User: What surface does this minibinder cover on its target, an AA1-like domain-containing protein from Pyricularia?

Target: MWRISTLLQAILCLQAHAAVTQPEQPLIAFNVMNLTAKAETLSHRVEYNFLVRTTHSGPMVQCNSLQTNLNESLSNVSMTSCDPNSGLSFSWRQFNDGHAELMLLRKMSDTLPVRDVGIHTISSDEIGEVASGTQFEHQAYLGPSNFTVPVVRVY

Starting binder: NSDESDEEIMRRFDKSMPVLIPQLVGSGASEALIKNFILIVYRAFGMDPTPDQIREIAQIVLERRRAAQ

Here is the predicted structure of the unmutated complex.
Amino acid sequence: MWRISTLLQAILCLQAHAAVTQPEQPLIAFNVMNLTAKAETLSHRVEYNFLVRTTHSGPMVQCNSLQTNLNESLSNVSMTSCDPNSGLSFSWRQFNDGHAELMLLRKMSDTLPVRDVGIHTISSDEIGEVASGTQFEHQAYLGPSNFTVPVVRVY
Amino acid sequence: NSDESDEEIMRRFDKSMPVLIPQLVGSGASEALIKNFILIVYRAFGMDPTPDQIREIAQIVLERRRAAQ
């Protein structure tokens, strides 16, 4: 269980009284394209695929994960690297109320802890079962394939 | 970094959140987006915040925004 720590509370109070001149930075975004996430009933595979563009004119980065899941449902994906030279990683987390989180993380350096991080929340209505032929249903992502993920820089 | 102690992780969290707050105050972001960014900072350090924890910080942002108007 995490509370706002005593140090964090003191820092927040100091910012209320001091003229903090931290530079205002524009919020950045990752553009997700062609997102698919589906559990295959017969192969026991869960597959995640999408593209990410981290700048408006930059290269598209391929992100994917292929896992085995005997329950034929979408599963958690621990933080997994996308294209190795991109610095980009993603995770997919299922919650008990049926929603999920797609987290995108871009390392700015191999040695510094600075990261650009975004989370897209996927409502339970965007995950559902899709008929595969006449006999089996499998879980899949049913929401928009393309969307923007607001990002914050975390030190 | 999985090698960091809980104390080191909390210290970095405590440095990260105050940097975010002024950016949110100046951004014009909706309350929902403010809460999303606060969640991101918690998740970036492997934390599972409660709704009350997120709401508390979001209210600080909204209060400062009102005071700056």

Model: Its three helices cover the target's N-terminal helical segment and a largely hydrophobic patch of strands, including V117 to I119 and P150 to V154, with charged target residues R93, E101 and R115 alongside. All structures and effects here are computed predictions and may not reflect real binding. Substitutions are always in the binder, and each variant is compared with the reference, the best design so far.

User: What would you expect D14N to do to binding strength, if anything?

Model: Probably strengthen it, so this variant becomes the reference. In helix 1, D14 hydrogen-bonds to target S5, whereas N14 rests against target L8 and I11. A neutral amide may suit those hydrophobic neighbours better than a charge. Binder R12 also gains hydrogen bonds to the backbone of target P113 and Y155, while some contacts with target W2 and I119 go.

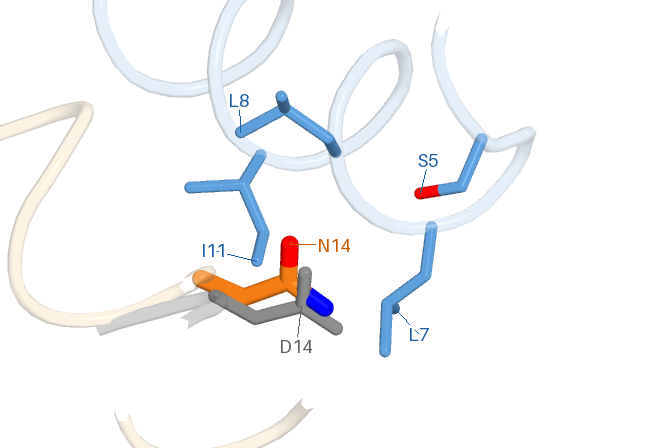
D14N beside target S5, L8 and I11, with the old side chain gray, the new one orange and target residues blue. In every panel, a dashed line is a polar contact in that particular model; a bond that most other predictions lack is treated as absent in the text.

User: Is the N14Y, E56F variant likely to gain or lose affinity?

Model: Likely to lose a great deal, so the reference stays. The binder sits differently: Y14 leaves target L8 and I11 for the strand patch around V117 and P150. In helix 3, E56 hydrogen-bonds to the backbone of target I4, but F56 only grazes target Y155. Either bulky ring could be disturbing the original fit.

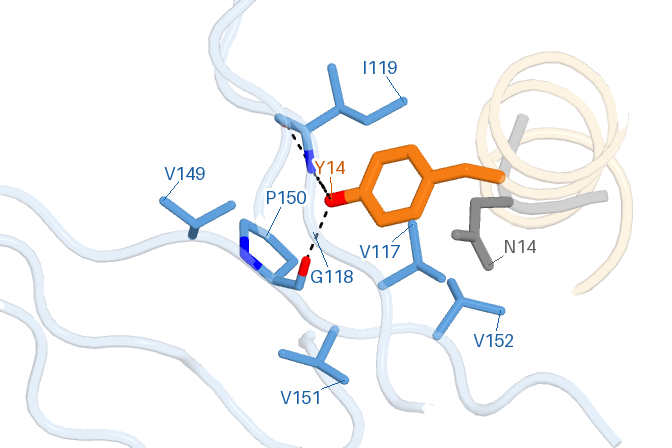
N14Y near target V117 to I119 and V149 to V152, with the old binder laid onto the new pose.

User: Does binding get worse or better with L20K and E56D?

Model: Much worse, most likely, and neither is kept. L20 in helix 1 lies against target V152, while K20 instead hydrogen-bonds to the backbone of target R153. The shorter D56 loses the bond to target I4, and binder R12 loses contacts too. Putting a charge in place of a hydrophobic contact may be costly, but the pair does not isolate that.

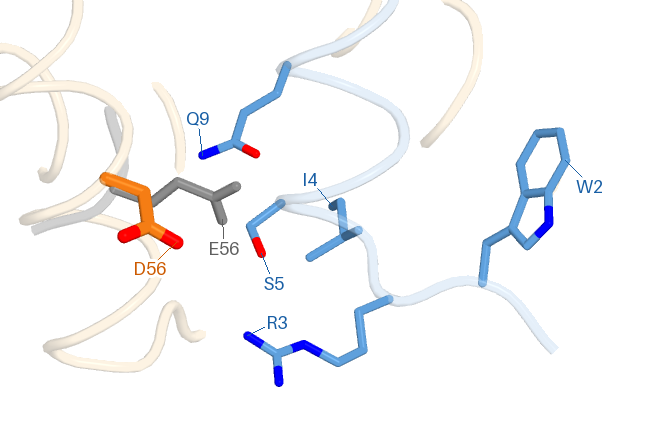
E56D beside target W2, R3, I4 and S5.

User: Rate F37R with E63D as positive, negative or null for affinity.

Model: Null, most likely, leaving the reference unchanged. F37 in helix 2 covers target L27, P150, V151 and V152. R37 keeps L27 and V152, perhaps through the hydrocarbon part of its side chain. Position 63, in helix 3, makes no lasting target contact with either acid.

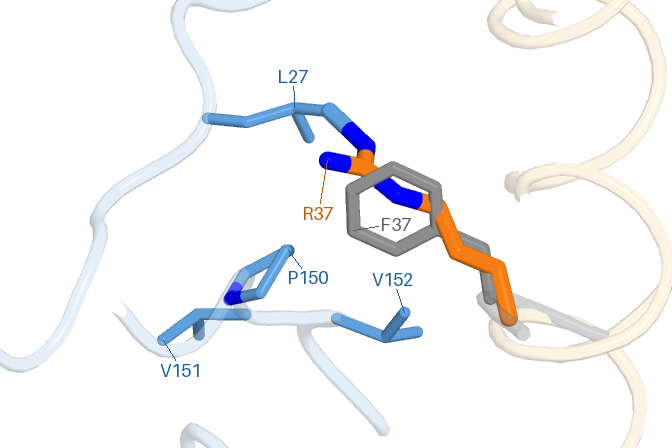
F37R among target L27, P150, V151 and V152.

User: Does the F13H, Q23E variant hold onto the target as well as before?

Model: No, it is predicted to hold far less well and is set aside. Both helix 1 positions lose their partners: F13 leans on target L8 and Q23 hydrogen-bonds to target Q25, but neither replacement keeps a stable contact. Binder R12 also loses its hydrogen bonds. Lost hydrophobic cover and a lost polar link are both plausible causes.

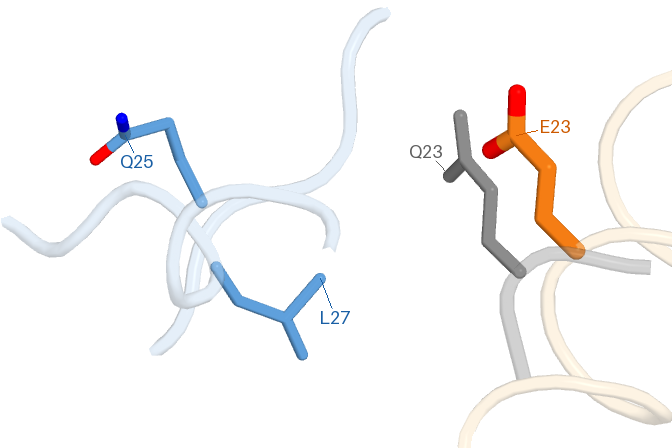
Q23E near target Q25 and L27.

User: What should I expect from I21F together with I40E?

Model: Probably much weaker binding, so both are dropped. In the reference, I21 in helix 1 meets target L12, and I40 in helix 2 sits over target V117, G118, I119 and V152. The variant cannot be placed reliably. Burying a carboxylate on that hydrophobic patch would be expensive, though the larger F21 could also interfere.

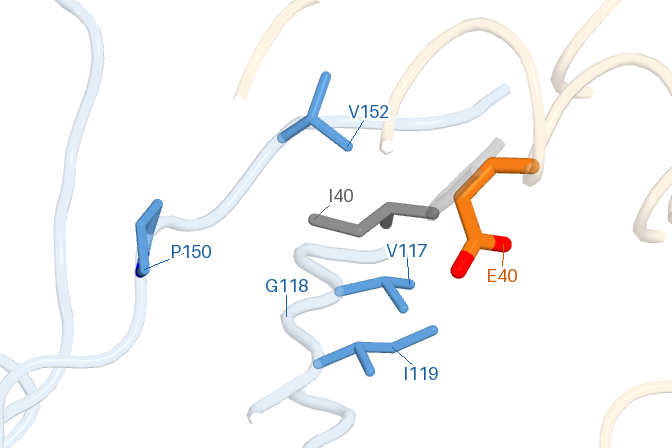
I40E by target V117 to I119 and V152, with the variant laid onto the earlier pose.

User: Assess whether R43Y is likely to gain or lose affinity.

Model: Likely to lose heavily, and it is not kept. R43 in helix 2 forms a salt bridge with target E101 and lies against target F95 and I119, despite the like charge of target R93 nearby. With tyrosine, no dependable binding arrangement emerges. The site seems to favor arginine's combination of a flexible stem and a positive tip.

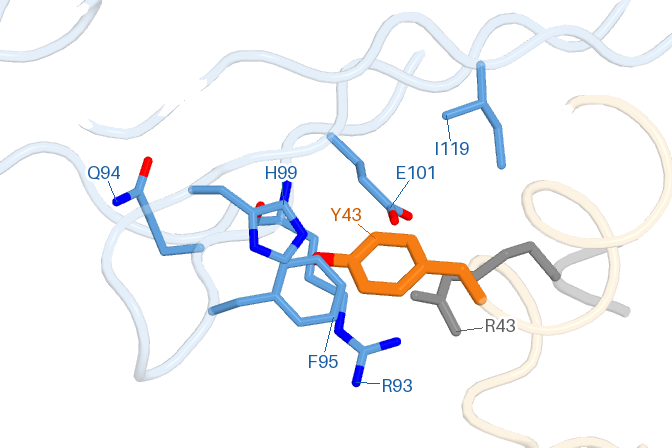
R43Y near target R93, F95, E101 and I119, with the variant laid onto the earlier pose.

User: Can you tell me whether binding gets worse or better with I57L?

Model: Most likely neither, so I57 stays. Both isomers touch target I4 from helix 3, making this a conservative hydrophobic exchange. Binder R12 loses its hydrogen bonds here too, which suggests that their loss alone does not explain the large drops in other variants.

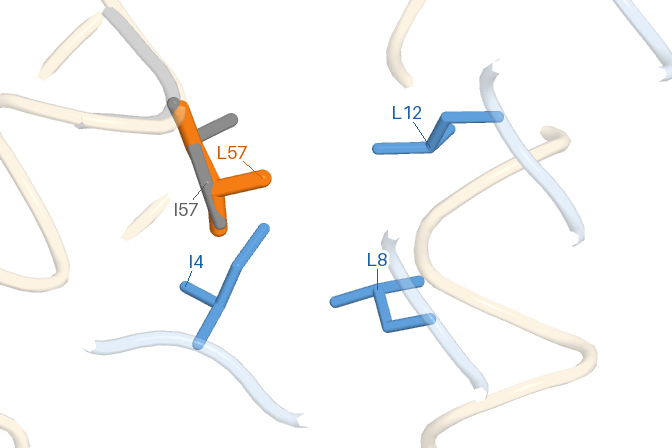
I57L near target I4, L8 and L12.

User: Is V41F positive, negative or null for affinity?

Model: Strongly negative, most likely, so V41 stays. This helix 2 valine only brushes target V152 and V154, and phenylalanine brushes just V154. Binder R12 again loses contacts. The contacts do not explain so large a drop, though the ring may crowd the binder's own helices.

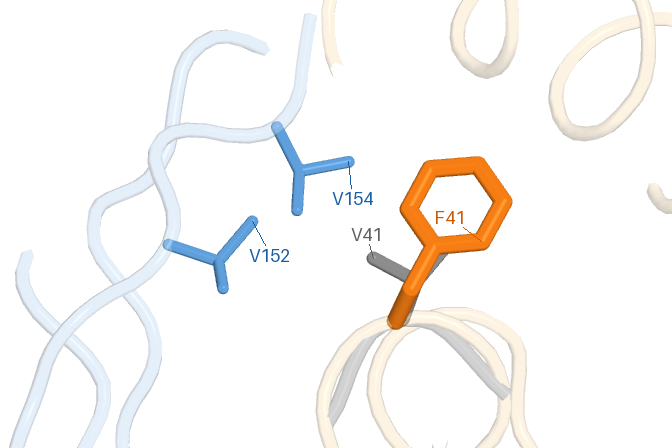
V41F beside target V152 and V154.

User: Does P18F hold onto the target as well as the reference?

Model: No, its predicted hold is far weaker, and proline is retained. P18 in helix 1 nestles against target L8, I11 and L12, and its backbone hydrogen-bonds to target Q15. With F18 the binder shifts, and the ring meets target P150 instead. Proline's compact shape, or its effect on the helix, probably matters for fitting the target's helical segment.

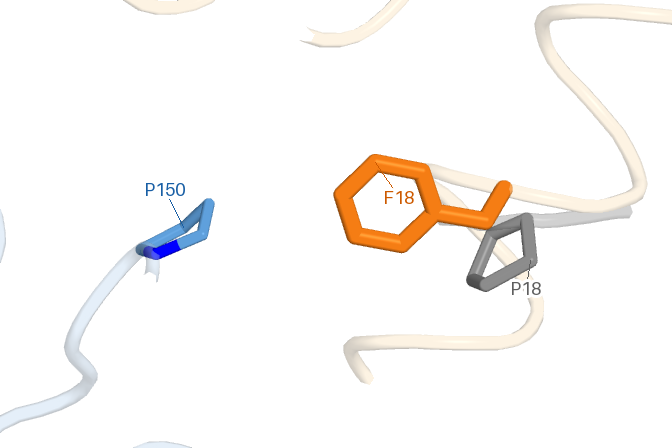
P18F near target P150, with the old binder laid onto the new pose.

User: What would you expect N36H with R55D to do to binding?

Model: Probably strengthen it, and both carry forward into the new reference. In helix 2, N36 only skims target I119 and P150. H36 lies against both and hydrogen-bonds to the I119 backbone, while binder I40 gains contact with target P150. Position 55 in helix 3 has no persistent target contact either way. Histidine's reach offers the clearer explanation, but an indirect effect of the charge reversal remains possible.

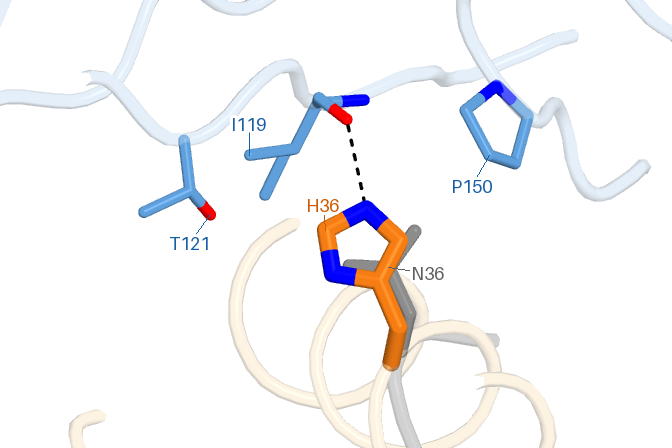
N36H beside target I119, T121 and P150.

User: Is the F37H, I40T variant likely to gain or lose affinity?

Model: Likely neither, and the reference stands. H37 keeps target L27 and V152 but gives up P150 and V151. T40 keeps target V117, G118 and V152 but gives up I119 and P150. Threonine is uncharged and branched like isoleucine, which may let it cover enough of the patch.

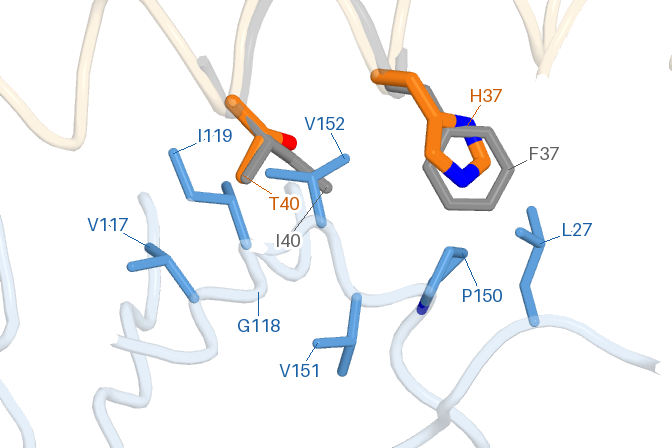
I40T and F37H against target L27, V117 to I119 and P150 to V152.

User: Does binding get better or worse with N14D and F37L?

Model: Most likely neither, so N14 and F37 remain. Position 14 trades contact with target I11 for target L8 and the original hydrogen bond to target S5. L37 keeps all of phenylalanine's partners except target V151. The earlier advantage of asparagine may therefore depend on context, or be offset here by leucine.

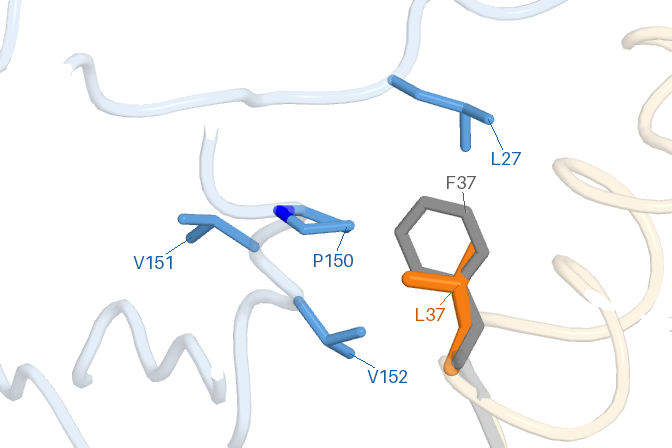
F37L among target L27, P150, V151 and V152.

User: Rate H36Q for affinity.

Model: Null, most likely, so H36 stays. Glutamine preserves the hydrogen bond to the backbone of target I119 and adds one to target T121, while giving up the ring's close fit against I119 and P150. A donor that reaches that backbone may matter more than the ring.

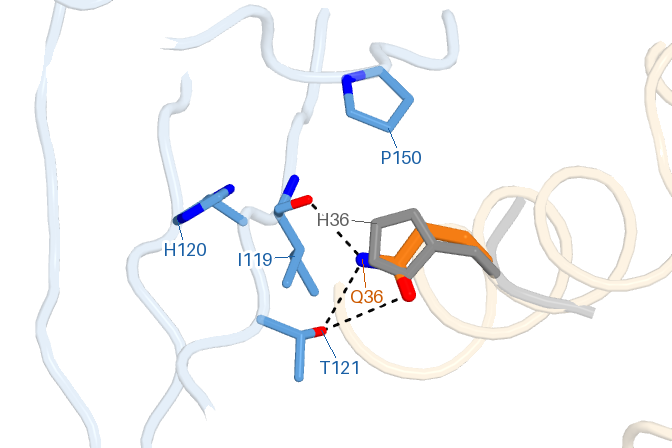
H36Q beside target I119, T121 and P150.

User: Does the A44I variant still hold on as well as before?

Model: No, it is expected to hold far less well and is discarded. A44 in helix 2 fits against target V117 and V154, whereas the isoleucine variant has no trustworthy placement. There is probably room for little more than a methyl group, even in these hydrophobic surroundings.

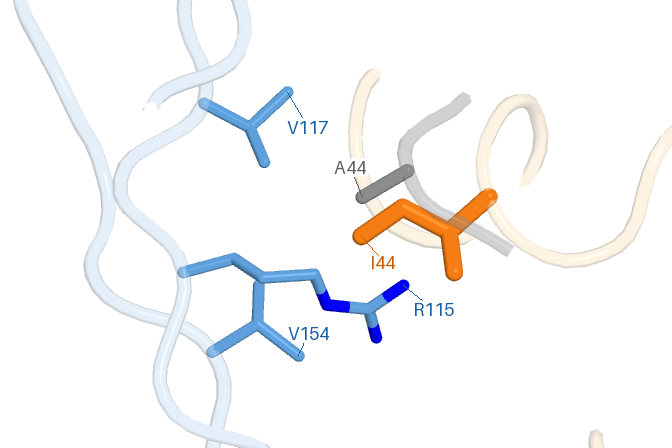
A44I near target R115, V117 and V154.

User: What would E56D alone do to binding strength?

Model: Probably nothing, and the reference is unchanged. Here E56 scarcely reaches target Q9, while D56 forms a salt bridge with target R3, with no predicted benefit. This points toward L20K as the cause of the earlier paired loss, although the reference has changed since then.

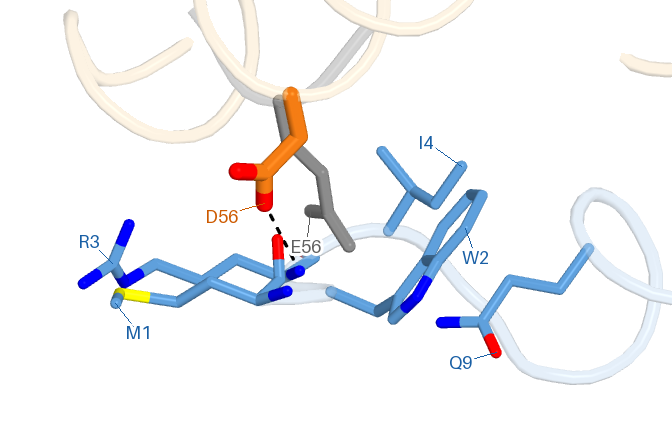
E56D near target R3, I4 and Q9.

User: Assess the likely effect of L33I with R43A on affinity.

Model: A large loss is likely, so neither is adopted. L33 in helix 2 touches target P150, and R43 supplies the salt bridge to target E101. The variant's position on the target is uncertain. Alanine can neither pair with E101 nor reach far toward target F95, which fits the R43Y result, but L33I may contribute.

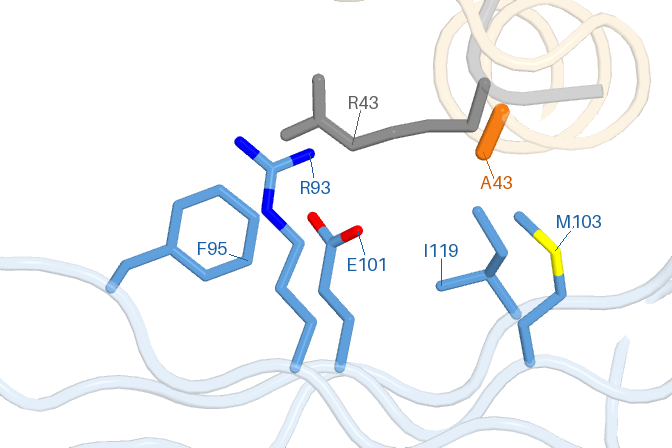
R43A near target R93, F95, E101 and I119, with the variant laid onto the earlier pose.

User: Is binding worse or better with S16T and L24Q?

Model: Far worse, most likely, and the reference stands. In helix 1, S16 sits against target V154 and hydrogen-bonds to the backbone of target Y155, while L24 touches target L27. No reliable complex is predicted for the variant. Threonine's extra methyl could crowd the site, or glutamine could spoil a hydrophobic contact.

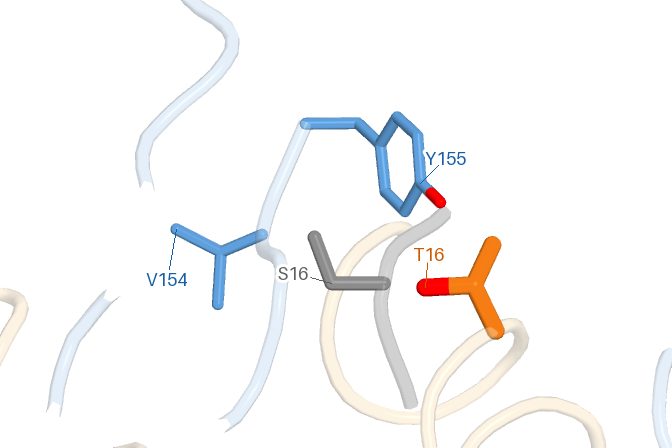
S16T beside target V154 and Y155, with the variant laid onto the earlier pose.

User: Which design is best overall?

Model: The one carrying D14N, N36H and R55D, which has a confidently modelled interface and is predicted to bind far better than the start.

Final binder: NSDESDEEIMRRFNKSMPVLIPQLVGSGASEALIKHFILIVYRAFGMDPTPDQIDEIAQIVLERRRAAQ

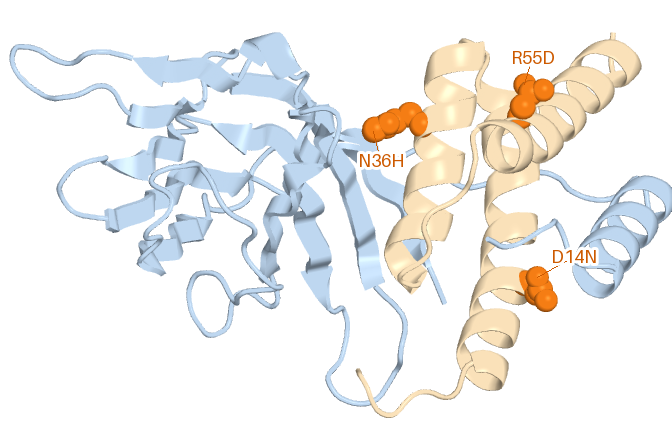
The final complex, with the target pale blue, the binder pale orange and side chains that differ from the start as orange spheres.

User: What does this target want from a binder?

Model: The predictions favor a close, mostly hydrophobic fit from helices 1 and 2. The clearest preferences are proline at binder position 18 against the target's helical segment, arginine at 43 facing target E101, and small side chains at 41 and 44. Position 36 does well with histidine or glutamine reaching the backbone of target I119. Position 40 suits an uncharged, branched residue, and asparagine at 14 helps in at least one context.

Position 37 accepts varied side chains that keep contact with target L27 and V152, and conservative substitutions at 56, 57 and 63 make little difference. The predictions argue against adding bulk at 18, 41 or 44 and against replacing R43. With less certainty, because the evidence comes from pairs, they favor keeping binder F13, S16, I21, Q23 and L24, and avoiding charges at 20 and 40.